# Nanobody design review: a Flavobacteriaceae cold shock protein

The target is a cold shock protein from Flavobacteriaceae, one of a family of small proteins that bind single-stranded nucleic acids.

Target sequence: MRTGKVKFFIESKGYGFITDDETGNDIFVHATGLQVEALSEGTRVSYVEEEGRKGKVAAEVAVIED

The site spans a strand surface bearing target Y15, F17, F28, H30 and V57. Around it lie helical A31 and T32, acidic E50, and loops carrying K13, R53 and K54.

Starting nanobody (VHH): EVQLVESGGGLVQPGGSLRLSCTTSTSLDDIYVIGWYRQAPGKQRELVASISIGGRKFYADSMKGRFTISRDNARNTVFLEMNNLTTEDTAVYYCNALLQRRRNEYQEYWGQGTQVTVSS

Structure prediction before any mutation:
């Protein structure tokens, strides 16, 4: 399990990016990978990495409180 | 280039059902997420439902329980079953494919849209 902060999430398009807490790298997230209905910029989240065809994506994304 | 062709739109009475189809020019295995958006007059385009290559599904809150997305990989087709339609569902429905080109790099393709009109 990894943690990060939502960089942005565009509800009308259904996708955005999460910045990983440990690496500082961005990872793509689509609404199909969410366990919540939507994300807001700056929200703290937990997630897992899944293999896409051309790189990893975020899945099982849930909101966390620190 | 990916082409998306929507079909199945039309006029239906309130409470009725429609099934939309979106056929793609490429294998669904090459598409990370494919789904449906809609735009009613005077409103912003909104995500309706999506299905990922891994089979994960998303439904917008207002469509929950009424709409079902599914895919047929052999026919390169994604379906949207719409039930219990109301006049508020009247919109142009667009198919959208999101392809992963590389890590964190995605390309969107859109269909031309199909009109759904719910009217008594």
């Amino acid at each position: 399990m990894r943690t990060g902060k939502v960089k942005f999430f565009i509800e009308s398009k259904g996708y955005g990016f999460i910045t990983d807490d440990e690496t500082g790298n961005d990872i793509f997230v689509h609404a199909t990978g969410l366990q919540v209905e939507a994300l807001s910029e700056g929200t703290r989240v937990s997630y897992v990495e899944e293999e896409g065809r051309k790189g990893k994506v975020a899945a099982e994304v849930a909101v966390i409180e620190d | 280039e990916v082409q998306l062709v929507e079909s199945g739109g039309g006029l239906v009475q309130p409470g009725g059902s429609l099934r939309l189809s979106c056929t793609t020019s490429t294998s669904l295995d090459d598409i990370y997420v494919i789904g449906w958006y809609r735009q009613a007059p005077g409103k912003q385009r909104e995500l309706v439902a999506s299905i990922s290559i891994g089979g994960r599904k998303f439904y917008a809150d207002s469509m929950k329980g009424r709409f079902t997305i599914s895919r047929d990989n052999a026919r390169n087709t994604v379906f949207l079953e719409m039930n219990n339609l109301t006049t508020e569902d009247t919109a142009v429905y667009y198919c959208n494919a999101l392809l992963q080109r590389r890590r964190n790099e995605y390309q969107e393709y859109w269909g031309q849209g199909t009109q759904v009109t719910v009217s008594s």

Each chain is numbered sequentially, without an antibody scheme. All structures and binding changes here come from a computational model, not from measurement.

## 1. I53V/Y106S

Binder I53 in CDR2 grazes target R53, while Y106 in CDR3 rests against target F28. Shortening both brings a large predicted loss, and the mutant cannot be placed reliably. Lost aromatic packing is a plausible cause, though neither change is tested alone.

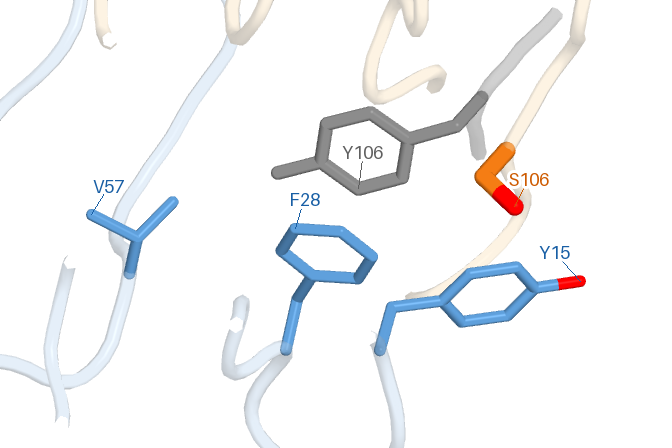
Y106S near target Y15, F28 and V57, with the old side chain in gray, the new one in orange and target residues in blue. These views use one predicted model apiece and draw its polar contacts as dashes; the discussion ignores those that don't recur across predictions.

## 2. V33F/S50L

V33 in CDR1 packs against target H30, and S50 in CDR2 lightly touches target H30 and T32. Computed binding goes down sharply, with no dependable pose. Both replacements add bulk near H30, which suggests crowding.

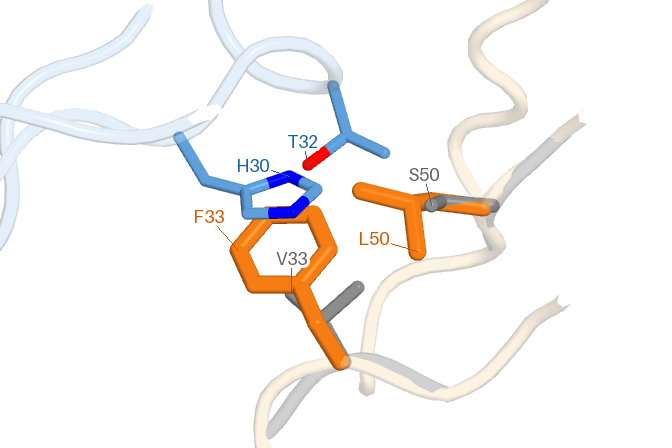
V33F/S50L laid onto the earlier design's pose, beside target H30 and T32.

## 3. D29L

D29 in CDR1 makes a backbone hydrogen bond to target R53. With leucine here, the ranking is about the same. The bond persists, as expected of a contact that does not need the side chain, and the starting design is kept.

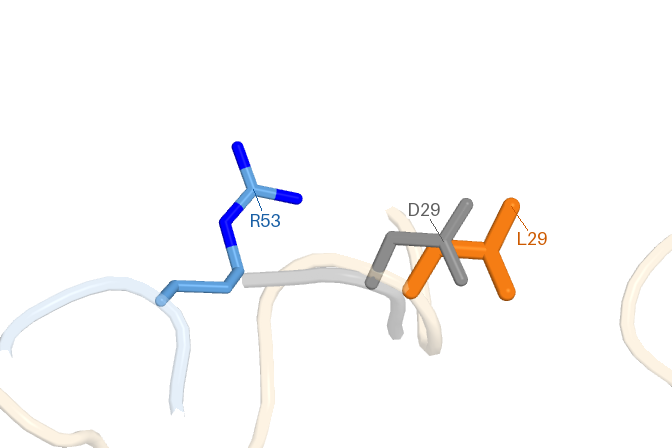
D29L beside target R53.

## 4. I53Y

This change puts an aromatic ring at binder I53, which only brushes target R53. Predicted affinity is essentially unchanged. The tyrosine lies against R53 and hydrogen-bonds to the backbone of target E51, but binder R56 loses its salt bridge to target E60. These effects may cancel, and the change is not kept.

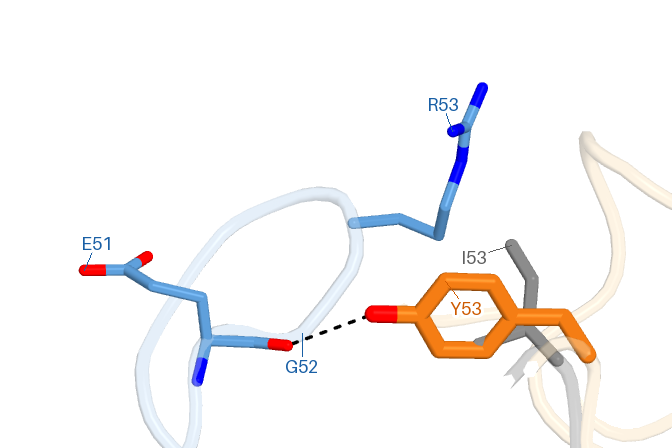
I53Y with target E51, G52 and R53.

## 5. R102G

R102 in CDR3 makes marginal contact with target K54. Removing its side chain leaves computed binding level, so arginine stays. The light contact survives, although binder N104 loses its hydrogen bond to the target F28 backbone. The arginine appears to contribute little.

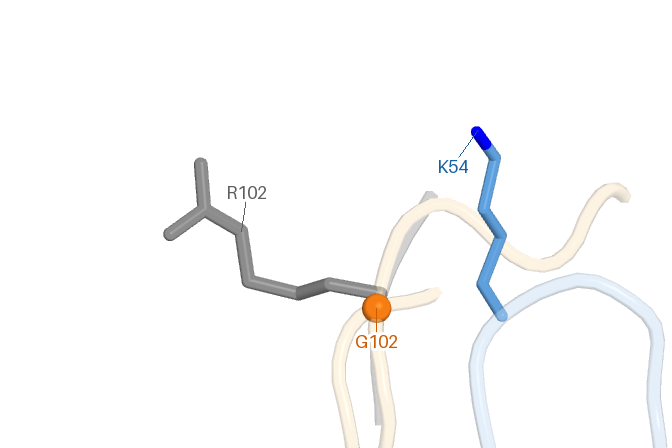
R102G next to target K54.

## 6. S50R

Binder S50, just within reach of target H30 and T32, becomes a long, charged arginine. The mutant ranks far lower and has no credible pose. Together with mutant 2, this suggests that position 50 has little room for a larger side chain, charged or hydrophobic.

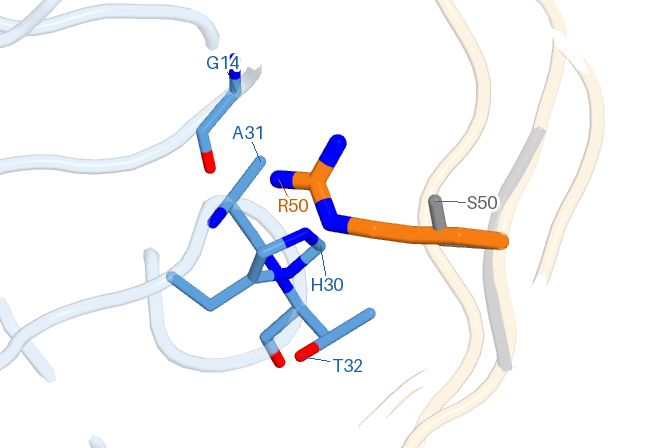
S50R overlaid on the earlier design's pose, with target G14, H30, A31 and T32.

## 7. Y32P

Y32 in CDR1 lies against target F28 and V57. Proline is expected to reduce affinity, and the model finds no convincing placement. The cause could be the missing ring, proline's constraint on the loop backbone, or both.

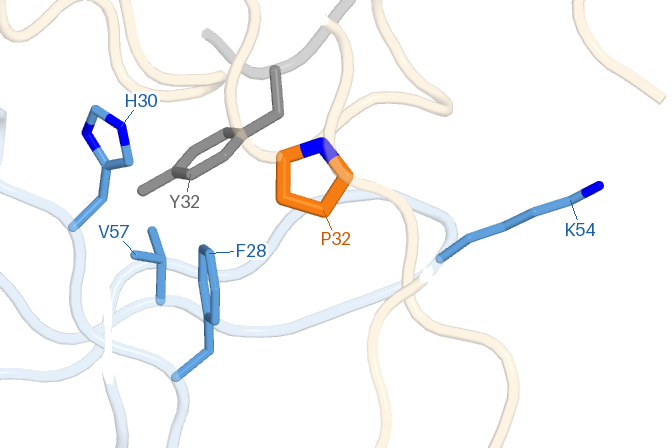
Y32P among target F28, H30, K54 and V57.

## 8. V33S/R102D

Binder V33, against target H30, becomes polar, while binder R102, near target K54, reverses charge. The pair makes no appreciable difference to the ranking and is not kept.

S33 still packs against H30 and also hydrogen-bonds to it, while binder Y32 and S52 gain packing with target H30 and T32, respectively. Perhaps offsetting this, binder K64 loses its salt bridge to target E37, and binder Q100 loses its hold on target G55. D102 remains peripheral.

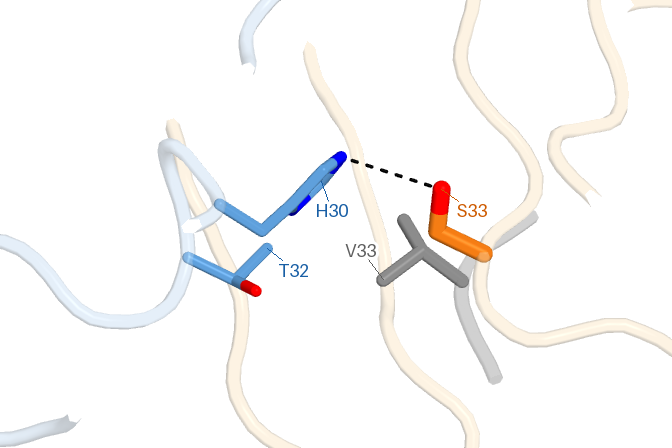
V33S beside target H30 and T32.

## 9. Y32M

A flexible methionine replaces the binder ring that covers target F28 and V57. The mutant is predicted to bind more weakly, and its pose is uncertain. Methionine is hydrophobic and lacks proline's backbone constraint, so the shape of the tyrosine probably matters.

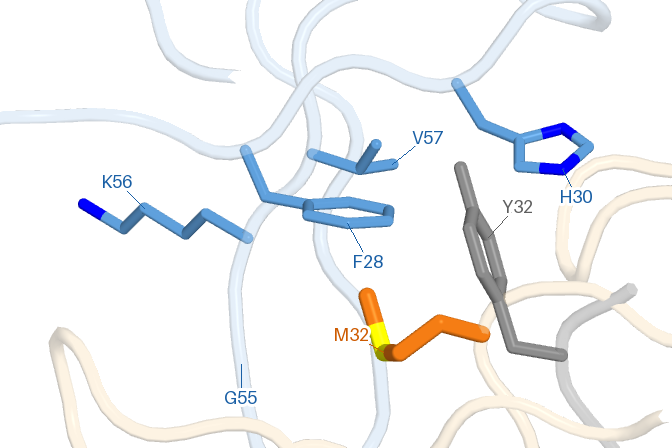
Y32M with target F28, H30, G55, K56 and V57.

## 10. E108F

E108 in CDR3 sits at the edge of contact with target K13 and Y15. Phenylalanine gives a predicted loss and no trustworthy pose. An acid may suit the nearby lysine and tyrosine hydroxyl better than a nonpolar ring does, but such faint contacts do not settle the reason.

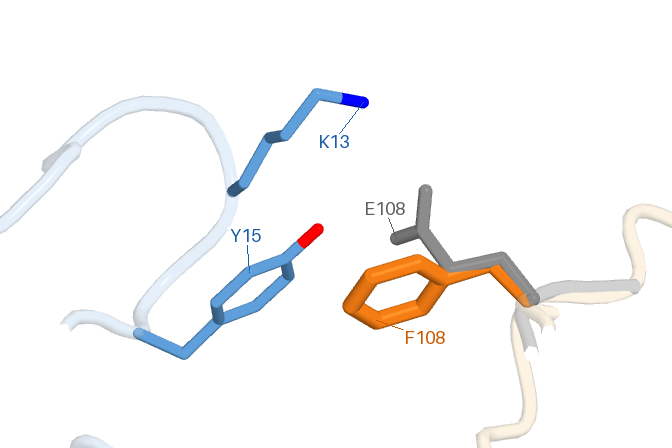
E108F superimposed on the earlier design's pose, near target K13 and Y15.

## 11. Y32L/V33F

These changes affect neighbours in CDR1: Y32, on target F28 and V57, and V33, on target H30. Computed binding goes down steeply, and the complex cannot be modelled with confidence. Both mutants containing V33F fare very poorly, which fits crowding at H30, but losing Y32 is also a likely contributor here.

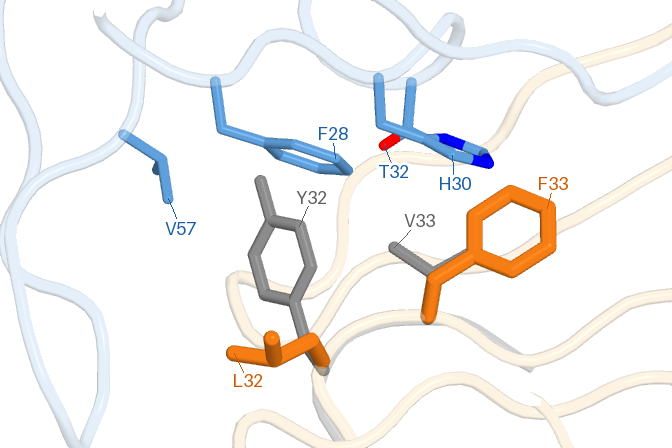
Y32L/V33F laid onto the earlier design's pose, with target F28, H30, T32 and V57.

## 12. G54K

Binder G54 in CDR2 has no consistent contact with the target. Lysine here is expected to enhance affinity, and the mutant becomes the best design so far.

The new side chain packs against target E50, and binder S52 now meets target T32, although binder R56 gives up its salt bridge to target E60. A positive side chain plausibly suits this acidic edge, even though the modelled contact is packing rather than a salt bridge.

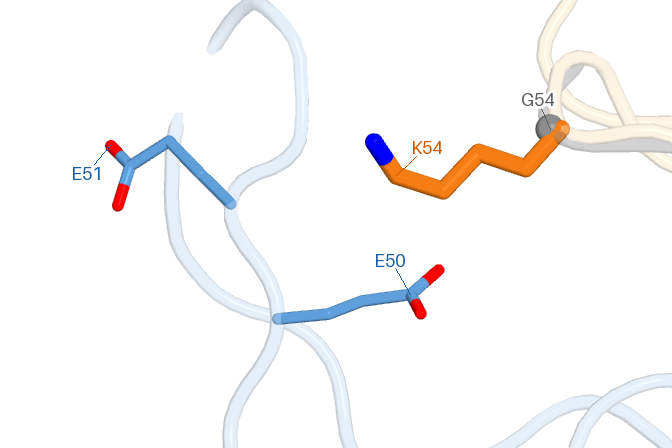
G54K beside target E50 and E51.

## 13. R56H/Y106T

In the G54K design, R56 in CDR2 lies along target T32 and forms a salt bridge with target E50, while binder Y106 contacts target F28. Replacing both causes a large predicted loss and leaves no reliable pose. Histidine is shorter than arginine and mostly neutral, and threonine has no ring, so either change could be responsible.

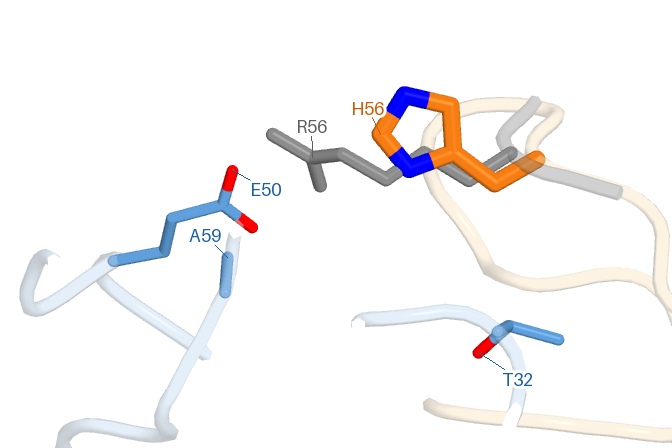
R56H with target T32, E50 and A59.

## 14. L98F

L98 in CDR3 sits against target F28. The phenylalanine mutant ranks lower than the best design so far.

Its ring reaches target Y15, F28 and H30, and binder L47 gains a backbone hydrogen bond with target S12, but binder N104 loses its bond to the F28 backbone. The rigid ring may disturb the fit of CDR3. Mutant 5 loses that same bond without penalty, however, so the contacts do not fully explain the result.

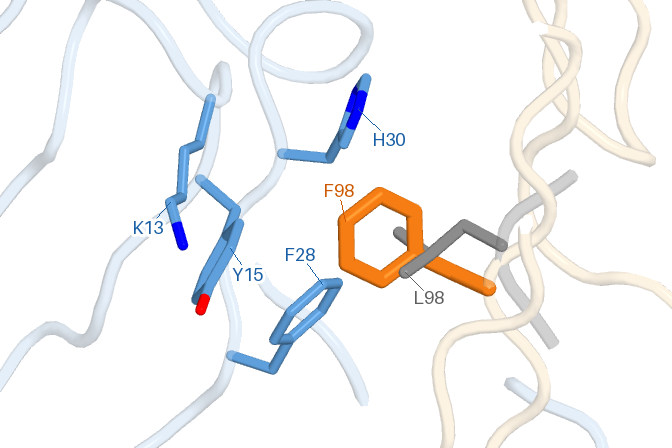
L98F among target K13, Y15, F28 and H30.

## 15. N104Q

N104 in CDR3 touches target F17 and hydrogen-bonds to the backbone of target D26 and F28. Lengthening it by a methylene is expected to reduce affinity. Glutamine keeps the F17 and F28 contacts but trades D26 for the backbone of target K56. The shorter amide probably matches the spacing along this strand better.

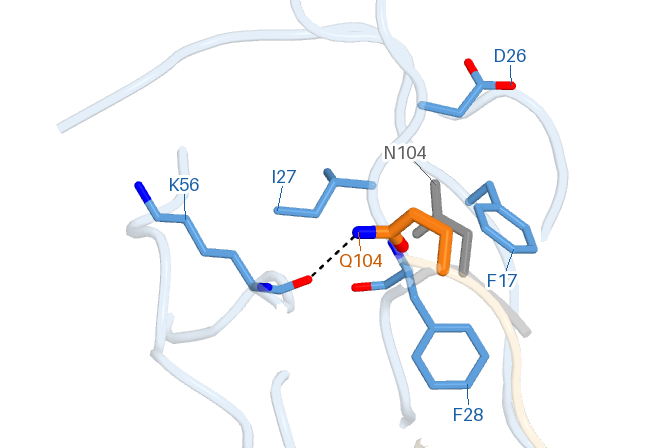
N104Q with target F17, D26, I27, F28 and K56.

## 16. D29N/Y32T

In CDR1, D29 bonds through its backbone to target R53, and Y32 covers target F28 and V57. With both replaced, computed binding goes down.

N29 and the new threonine only skim the target. Binder S52 and L98 lose their packing, and binder R103 loses its backbone bond to target K54, although binder R56 regains its salt bridge to target E60. Since position 29 tolerates leucine and every mutant lacking Y32 ranks lower, Y32T is the likelier cause.

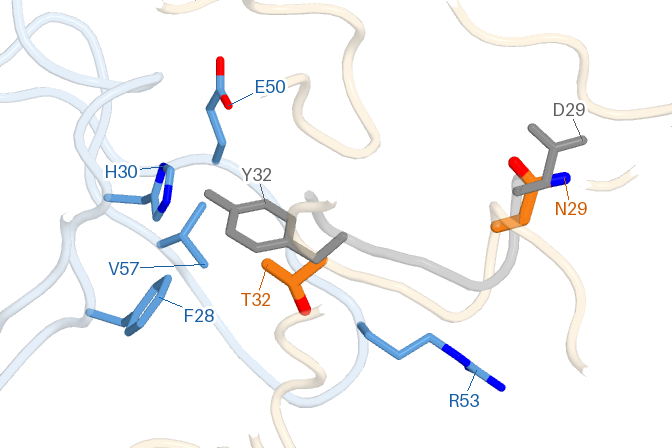
D29N/Y32T near target F28, H30, E50, R53 and V57.

## 17. L98M/R101I

Both changes are in CDR3, where L98 contacts target F28 and R101 brushes target K54. The result is a predicted gain, and both join G54K in the best design so far.

M98 spans target Y15 and F28, while I101 still hardly meets the target. Binder L47 gains a backbone hydrogen bond with target S12, and binder N104 adds packing against target I27. Flexible methionine may reach Y15 more comfortably than phenylalanine does, but the gain cannot be assigned to either change alone.

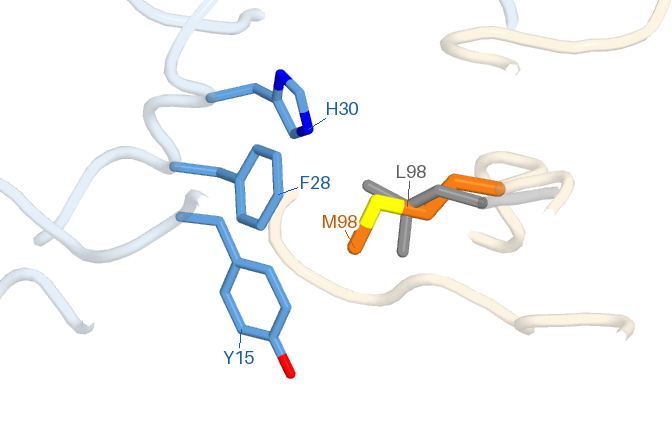
L98M beside target Y15, F28 and H30.

## 18. R103L

R103 in CDR3 shares a backbone-to-backbone hydrogen bond with target K54. The leucine mutant is predicted to bind more tightly and is carried forward. It keeps that bond and adds packing against target G55 and K56. Leucine probably fits the nonpolar parts of this loop, and removing a positive charge near the target's lysines may also help.

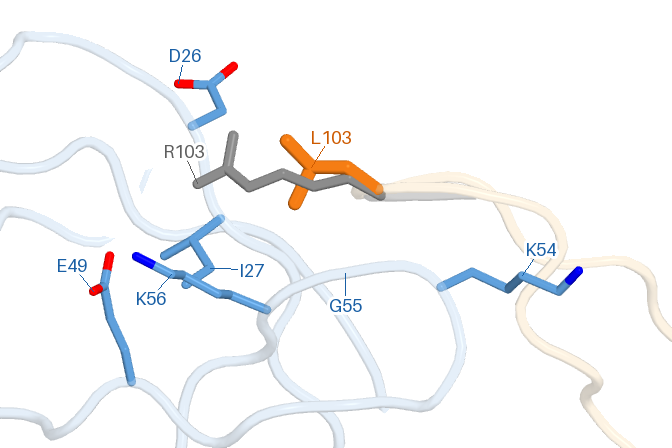
R103L with target D26, I27, E49, K54, G55 and K56.

## 19. R102A

Alanine replaces binder R102, which still only grazes target K54. Computed binding holds steady, and the change is not kept. The contact stays marginal, as it does with glycine and aspartate, suggesting that this side chain matters little to the interface.

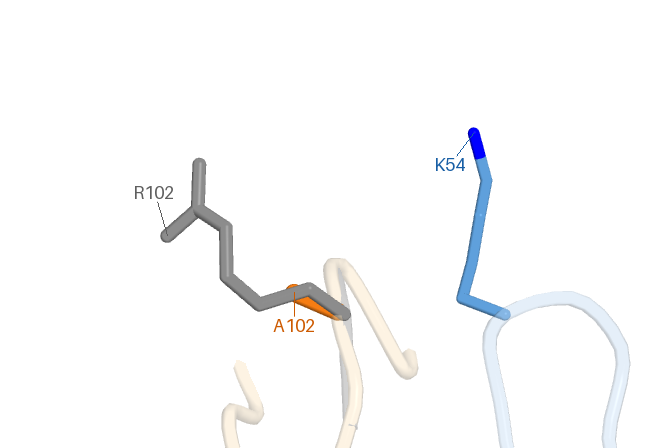
R102A next to target K54.

## The resulting design

The best design overall is G54K/L98M/R101I/R103L. It ranks far higher than the start, and its interface is predicted with moderate confidence.

Final sequence: EVQLVESGGGLVQPGGSLRLSCTTSTSLDDIYVIGWYRQAPGKQRELVASISIKGRKFYADSMKGRFTISRDNARNTVFLEMNNLTTEDTAVYYCNAMLQIRLNEYQEYWGQGTQVTVSS

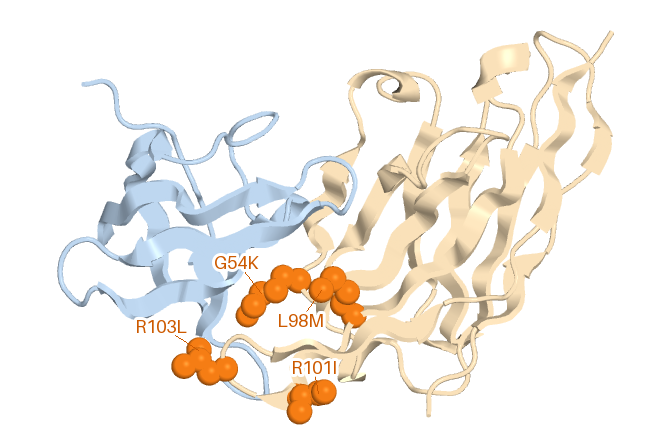
The whole final complex, with the target in pale blue, the binder in pale orange and side chains that differ from the start as orange spheres.

## What this target wants from a binder

The predictions favor covering target F28 with binder Y32, Y106 and a flexible hydrophobic residue at 98. The case for Y32 is the most direct, since Y106 is replaced, and M98 introduced, only alongside other changes. Nearby, they favor the short amide of binder N104 against the target backbone, and compact residues at binder 33 and 50 facing target H30 and T32.

At the rim, the predictions favor matching the local chemistry: positive binder K54 and R56 beside target E50, and leucine at binder 103 against the basic loop that binder Q100 also holds by hydrogen bonds. Binder E108, which hydrogen-bonds to target Y15 in the final model, fares better than phenylalanine. Binder positions 29, 53 and 102 each accept a substitution without a predicted benefit.

The changes to avoid, on these predictions, are added bulk at binder 33 or 50, loss of the tyrosine at 32 or 106, phenylalanine at 98 or 108, and a longer amide at 104. Extra contacts alone do not ensure a predicted gain, as I53Y and L98F show.